Student: How does a binder grip a site where small nonpolar side chains and exposed loop backbone lie among charged and amide groups? That is the problem posed by this MarR family DNA-binding transcriptional regulator from Bacteroidota.

The target sequence is: MSVNQFKRGELYSVINGMASTAVARRLQKNLRNAGIDITIEQWTVLYHLWKEDCLSQQELCNRTYRDKPSITRLIDKLEKQKLLKRSSHKNDKRINLVCLTDAGRALQNVTLELANQTMDEALQDVNKEEIEIVKRVLQKVYDNLNPTSPEGSI

The starting minibinder, 89 residues long, is: GLSLEEVIELFKEMLPIARERAKKADDAEKVAEKDVDEELVIIAYKIPNAVFLRLIRKRDDKELNYGIYNRKTGQFYVYYDGKFYEVEL

Tutor: It has to cover the nonpolar surface without leaving buried polar groups short of partners. This binder presents strands and loops to the target's helices and loops. None of these binders has been made or tested; structures and outcomes alike are computed.

Student: Suppose E63N is introduced into the binder. What happens to its binding?

Tutor: It is predicted to weaken. E63, on the binder's fourth strand, hydrogen-bonds to target N109. Asparagine is shorter and uncharged, so it may be a poorer partner, but the variant's placement is too uncertain to tell.

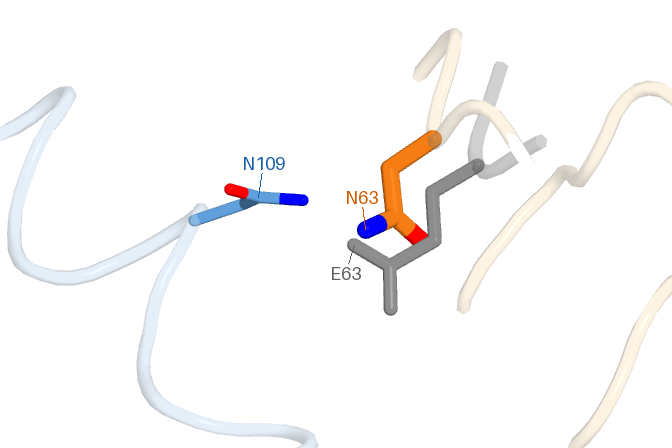
Binder edit E63N beside target N109, with the old side chain gray, the new one orange and target residues blue. The close-ups each come from a single predicted structure, whose polar contacts are dashed; only those that persist from model to model count as bonds in the text.

Student: How does R54A change the binder's engagement with the target?

Tutor: It weakens the modelled engagement. R54, on the third strand, rests against target A106. Alanine gives up both reach and positive charge, and with no reliable bound arrangement, either loss could be responsible.

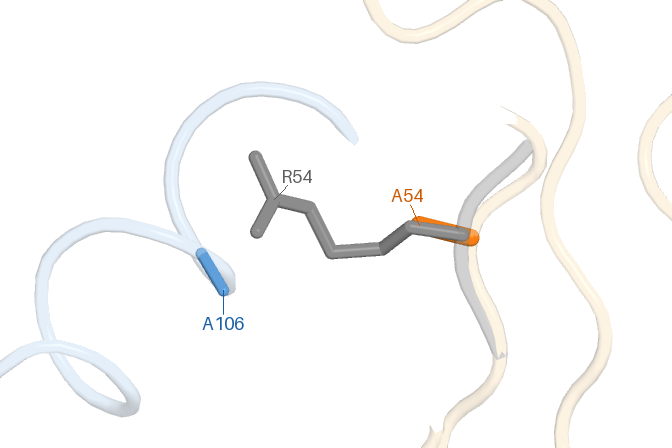
Binder edit R54A beside target A106.

Student: How is the thermodynamic favourability of binding affected by R54E?

Tutor: It is predicted to go down. Glutamate keeps part of the aliphatic stem that arginine offers target A106, but reverses the charge. Its contacts are uncertain, though a medium-length stem alone seems insufficient.

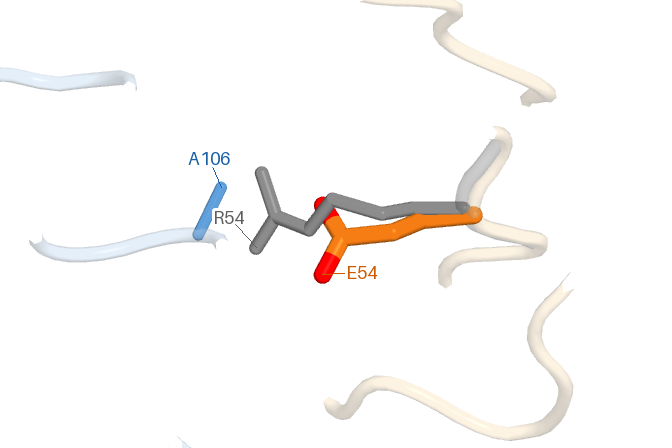
Binder edit R54E near target A106, with the variant laid onto the earlier design's pose.

Student: Is R54S better, worse or the same as the best design so far?

Tutor: Worse, by prediction, and again without a dependable placement. Serine is polar but probably too short to replace arginine against target A106.

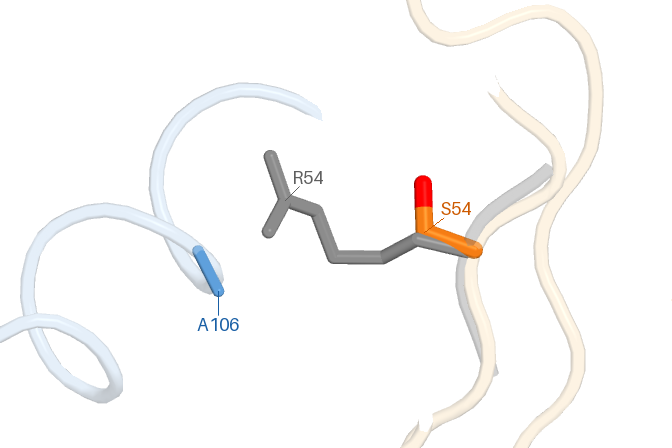
Binder edit R54S beside target A106.

Student: Could A50Q weaken the interaction?

Tutor: Yes, it is expected to. A50, on the third strand, lies against G35 in a target loop. Glycine allows a close approach that bulkier glutamine may obstruct, although the modelled complex is too uncertain to show this. The starting design remains the best so far.

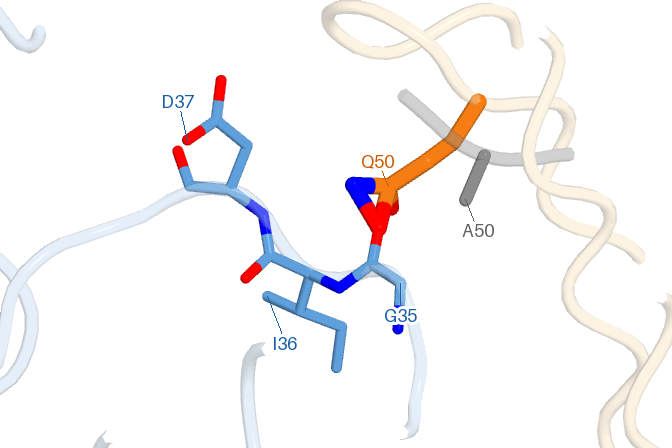
Binder edit A50Q beside target G35, I36 and D37.

Student: Suppose D27E/Y79F is introduced. What happens?

Tutor: Predicted binding improves, and both edits carry forward. Binder loop residue 27 only grazes target Q81 and K82, before and after. On the fifth strand, F79 loses tyrosine's hydrogen bond to target E113 but still lies against it. Elsewhere, binder P48 and A50 gain backbone-to-backbone hydrogen bonds with target D37 and G35, respectively, and binder F52 meets target L107. The binder may seat better overall, but neither edit can be credited alone.

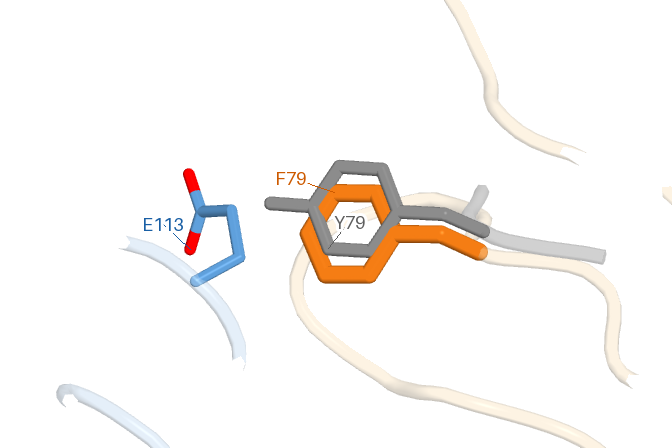
Binder edit Y79F beside target E113.

Student: How does I68V change engagement?

Tutor: It weakens it in the prediction. I68, on the fourth strand, presses against target A34 and V110, whereas valine, one carbon smaller, only skims A34, G35 and I36. Both newly gained backbone bonds disappear, as does a hydrogen bond from binder N70 to the backbone of target N33. In this design, isoleucine may help keep the binder aligned with the target loop.

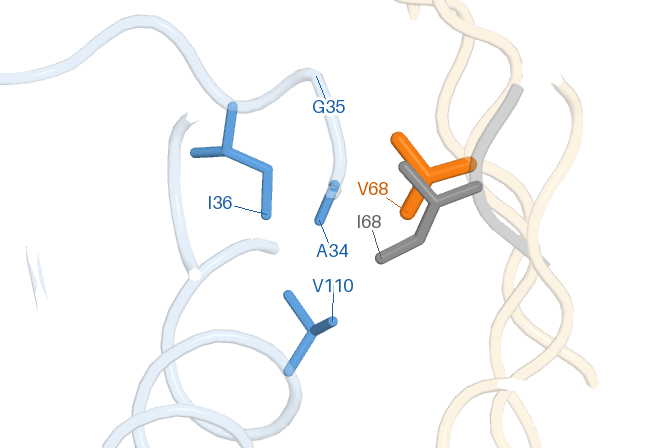
Binder edit I68V among target A34, G35, I36 and V110.

Student: What does D26W/N49Y do to the favourability of binding?

Tutor: The computed favourability goes down. Both edits are in binder loops. D26 brushes target K82, while tryptophan finds no lasting contact. N49 hydrogen-bonds to target D37 and, backbone to backbone, to G35; tyrosine stays against D37 but loses both bonds. Binder Y77 also loses its packing against target A34. New contacts from binder E27 and A28 to target residues 81 to 83 apparently fail to compensate, and the two edits' effects cannot be separated.

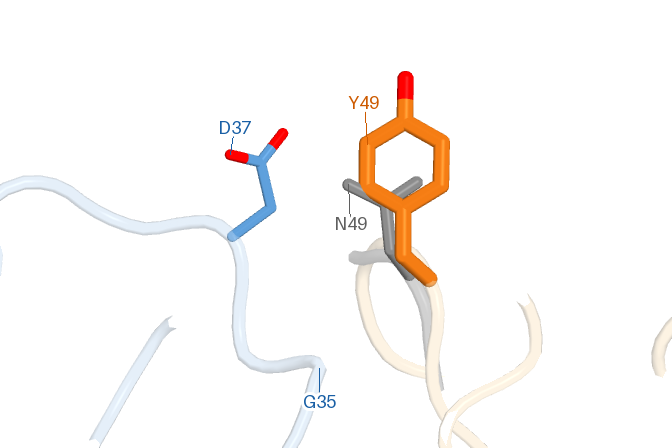
Binder edit N49Y beside target G35 and D37.

Student: Is P48N better, worse or the same for binding?

Tutor: Better, as modelled, so it is kept. Binder loop residue P48 touches target D37 and Q81 and shares a backbone hydrogen bond with D37. Asparagine lies against I36 and D37 and still bonds to D37's backbone. Binder D26 and E27 settle against target K82, with E27 also meeting Q81, while binder N49 lets go of D37 and N70 loses its packing on G35. Removing proline's rigid ring may let the loop fit more comfortably.

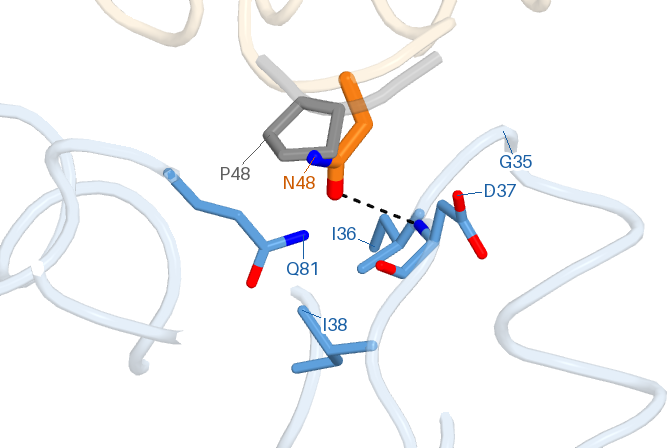
Binder edit P48N with target G35, I36, D37, I38 and Q81.

Student: Could R54W/E63N weaken the interaction?

Tutor: Yes, the predicted loss is large. Binder R54 and E63 contact target A106 and N109, and their replacements leave no trustworthy bound structure. A bulky ring may substitute poorly for flexible arginine, but E63N is unfavourable by itself in the starting design, so tryptophan's share is unknown.

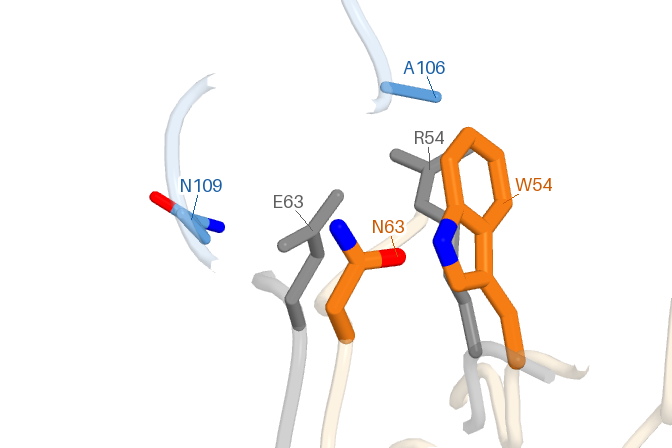
Binder edits R54W/E63N beside target A106 and N109.

Student: Suppose the binder carries E27H/A50D. What happens to binding?

Tutor: It is expected to weaken greatly. Binder E27 lies against target Q81 and K82, and A50 both touches G35 and shares a backbone hydrogen bond with it. The variant cannot be placed reliably. Forcing a carboxylate against that backbone could cost both space and hydration, which fits A50Q, but the histidine may contribute too.

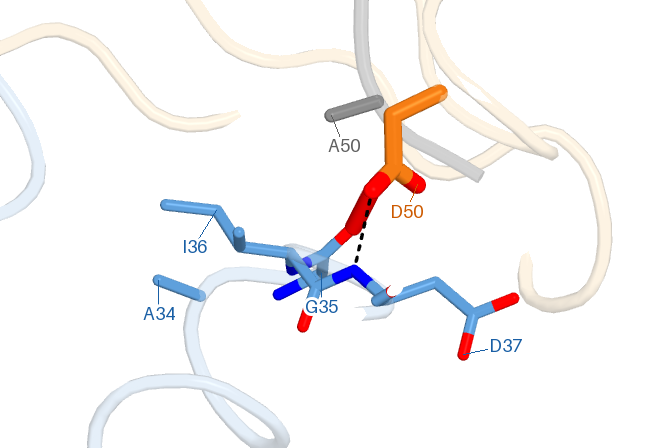
Binder edit A50D beside target A34, G35, I36 and D37.

Student: How does Y66F change engagement?

Tutor: It strengthens predicted engagement and carries forward. On the fourth strand, Y66 leans on target N109, whereas phenylalanine lies against V110 and E113. Without its hydroxyl, the ring plausibly suits valine and the nonpolar stem of glutamate better. Its neighbours adjust: binder I68 gains target I36, while I68 and F84 both give up V110.

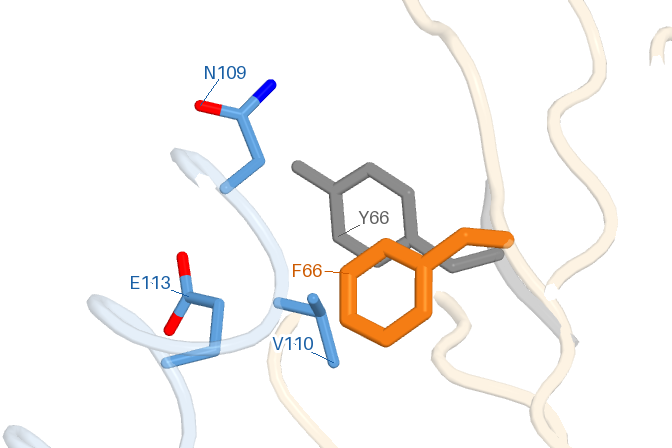
Binder edit Y66F beside target N109, V110 and E113.

Student: How is the favourability of binding affected by Y77M?

Tutor: It is essentially unaffected in the prediction. Y77, on the fifth strand, now only brushes target N33, and methionine only brushes A34. Neither seems to contribute much, and tyrosine stays.

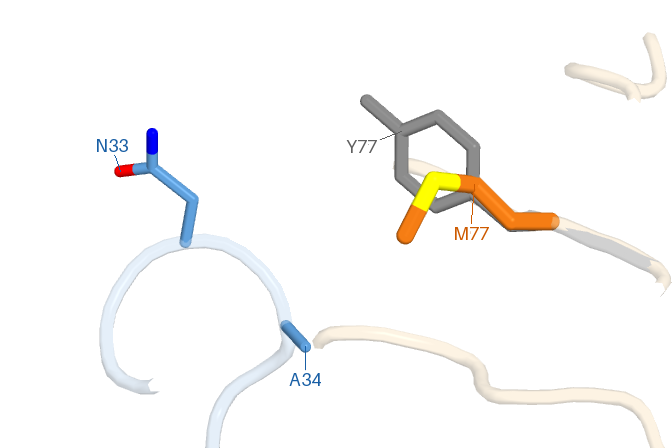
Binder edit Y77M near target N33 and A34.

Student: Is I68V better, worse or the same when made in the current best design?

Tutor: About the same, by prediction, so isoleucine stays. Here I68 contacts target A34 and I36, and valine retains A34. Binder F52 shifts from target A106 to I36 and L107, and binder Y45 loses a hydrogen bond to target D102. The ring may cover what valine leaves open. Given the earlier I68V result, the cost of an edit appears to depend on its surroundings.

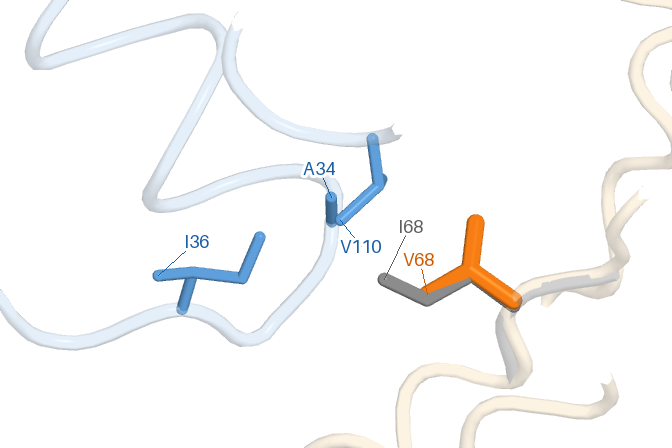
Binder edit I68V among target A34, I36 and V110.

Student: Could F84L weaken the interaction?

Tutor: Yes, that is the prediction. F84, on the sixth strand, covers target E113 and L114, while leucine merely grazes Q117. Being hydrophobic seems insufficient here; the ring's reach and broad face probably matter.

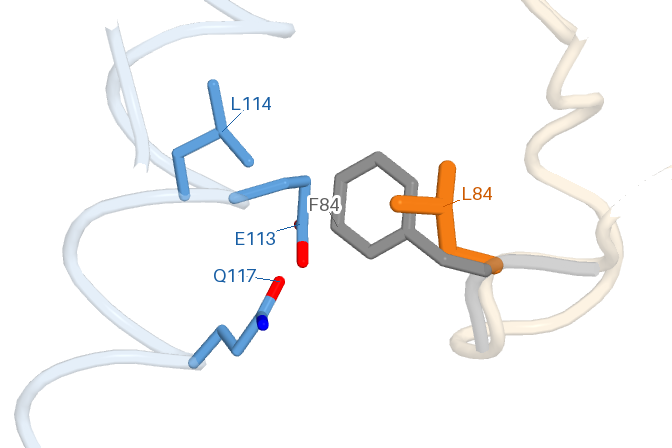
Binder edit F84L near target E113, L114 and Q117.

Student: Suppose E27I/E63D is introduced. What happens?

Tutor: Predicted binding hardly changes, and the pair is not kept. Binder I27 still lies against target Q81 and K82. D63 keeps the hydrogen bond to target N109 but not the packing. Elsewhere, binder I68 trades target I36 for V110, F66 leaves E113, and N48 loses its bond to D37's backbone. In this pairing, a shorter carboxylate at 63 seems adequate.

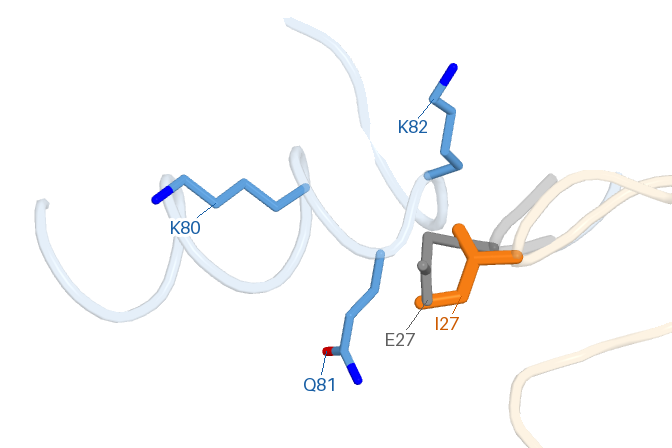
Binder edit E27I beside target K80, Q81 and K82.

Student: How does E29Q/E63I change engagement?

Tutor: It weakens the computed engagement. Residue 29, on the binder's first strand, scarcely reaches target A103 in either form. I63 still touches target N109 but cannot hydrogen-bond through its side chain. Binder Y45 also loses its bond to target D102, and I68 swaps I36 for V110. A preference for carboxylate at 63 would fit all the variants there, although E29Q is not isolated.

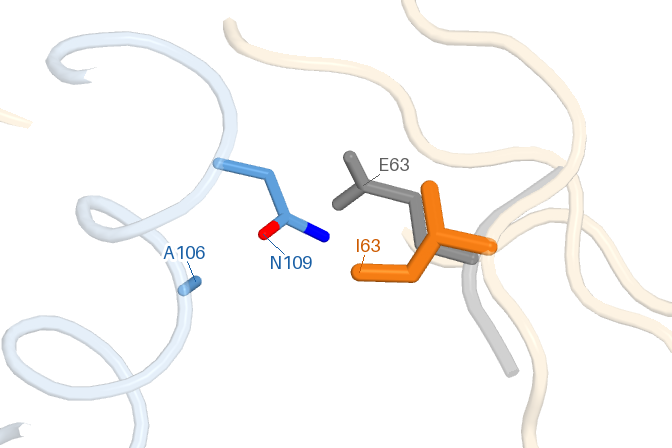
Binder edit E63I beside target A106 and N109.

Student: How does F52V affect the favourability of binding?

Tutor: It is predicted to go up, and the edit is kept. F52, on the third strand, presses on target A106 and V110, while valine only lightly touches A106, L107 and V110. Binder I68 regains V110, and Y45 loses its bond to target D102. The contacts do not readily explain the gain. Perhaps a smaller, strand-favouring residue lets its neighbours settle.

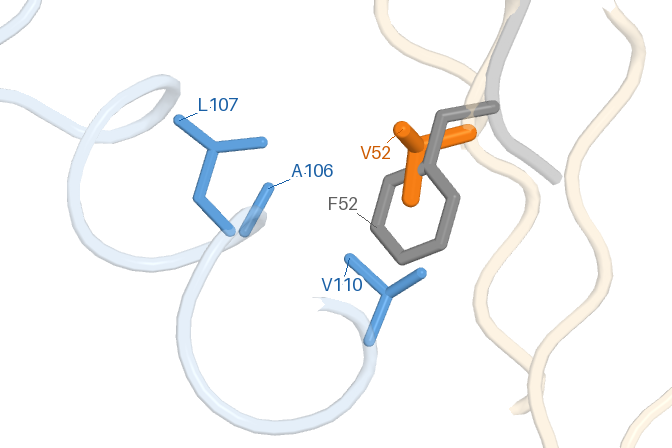
Binder edit F52V beside target A106, L107 and V110.

Student: Which design is best overall?

Tutor: The one carrying D27E/P48N/F52V/Y66F/Y79F. Its predicted binding is far better than the starting design's, and its interface is modelled with confidence.

Its sequence is: GLSLEEVIELFKEMLPIARERAKKADEAEKVAEKDVDEELVIIAYKINNAVVLRLIRKRDDKELNFGIYNRKTGQFYVFYDGKFYEVEL

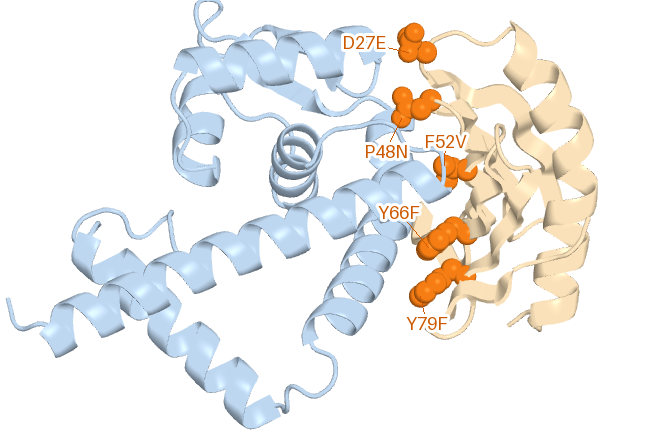
The whole final complex, with the target pale blue, the binder pale orange and side chains that differ from the start as orange spheres.

Student: So what does this target want from a binder?

Tutor: The predictions favour a close fit along target residues 33 to 37. Binder N48, N49, A50 and N70 all hydrogen-bond to that backbone, with asparagine preferred over proline at 48 and small alanine preferred at 50.

Against the target helices, they favour nonpolar side chains of suitable size: phenylalanines at binder positions 66, 79 and 84 around target V110, E113 and L114, isoleucine at 68 between A34, I36 and V110, and compact valine at 52. Support for F79 comes only from a paired edit. Binder Y45 and I47 cover target A103 and its neighbours, though no variant probes them.

They also favour arginine at 54 against target A106 and a carboxylate at 63 to bond with N109, while binder positions 27 and 77 appear to allow some variation. The changes to avoid, on these predictions, are bulk or charge at 50, replacing R54, removing the carboxylate at 63, shrinking F84 to leucine, and placing large aromatics at 26 and 49 together.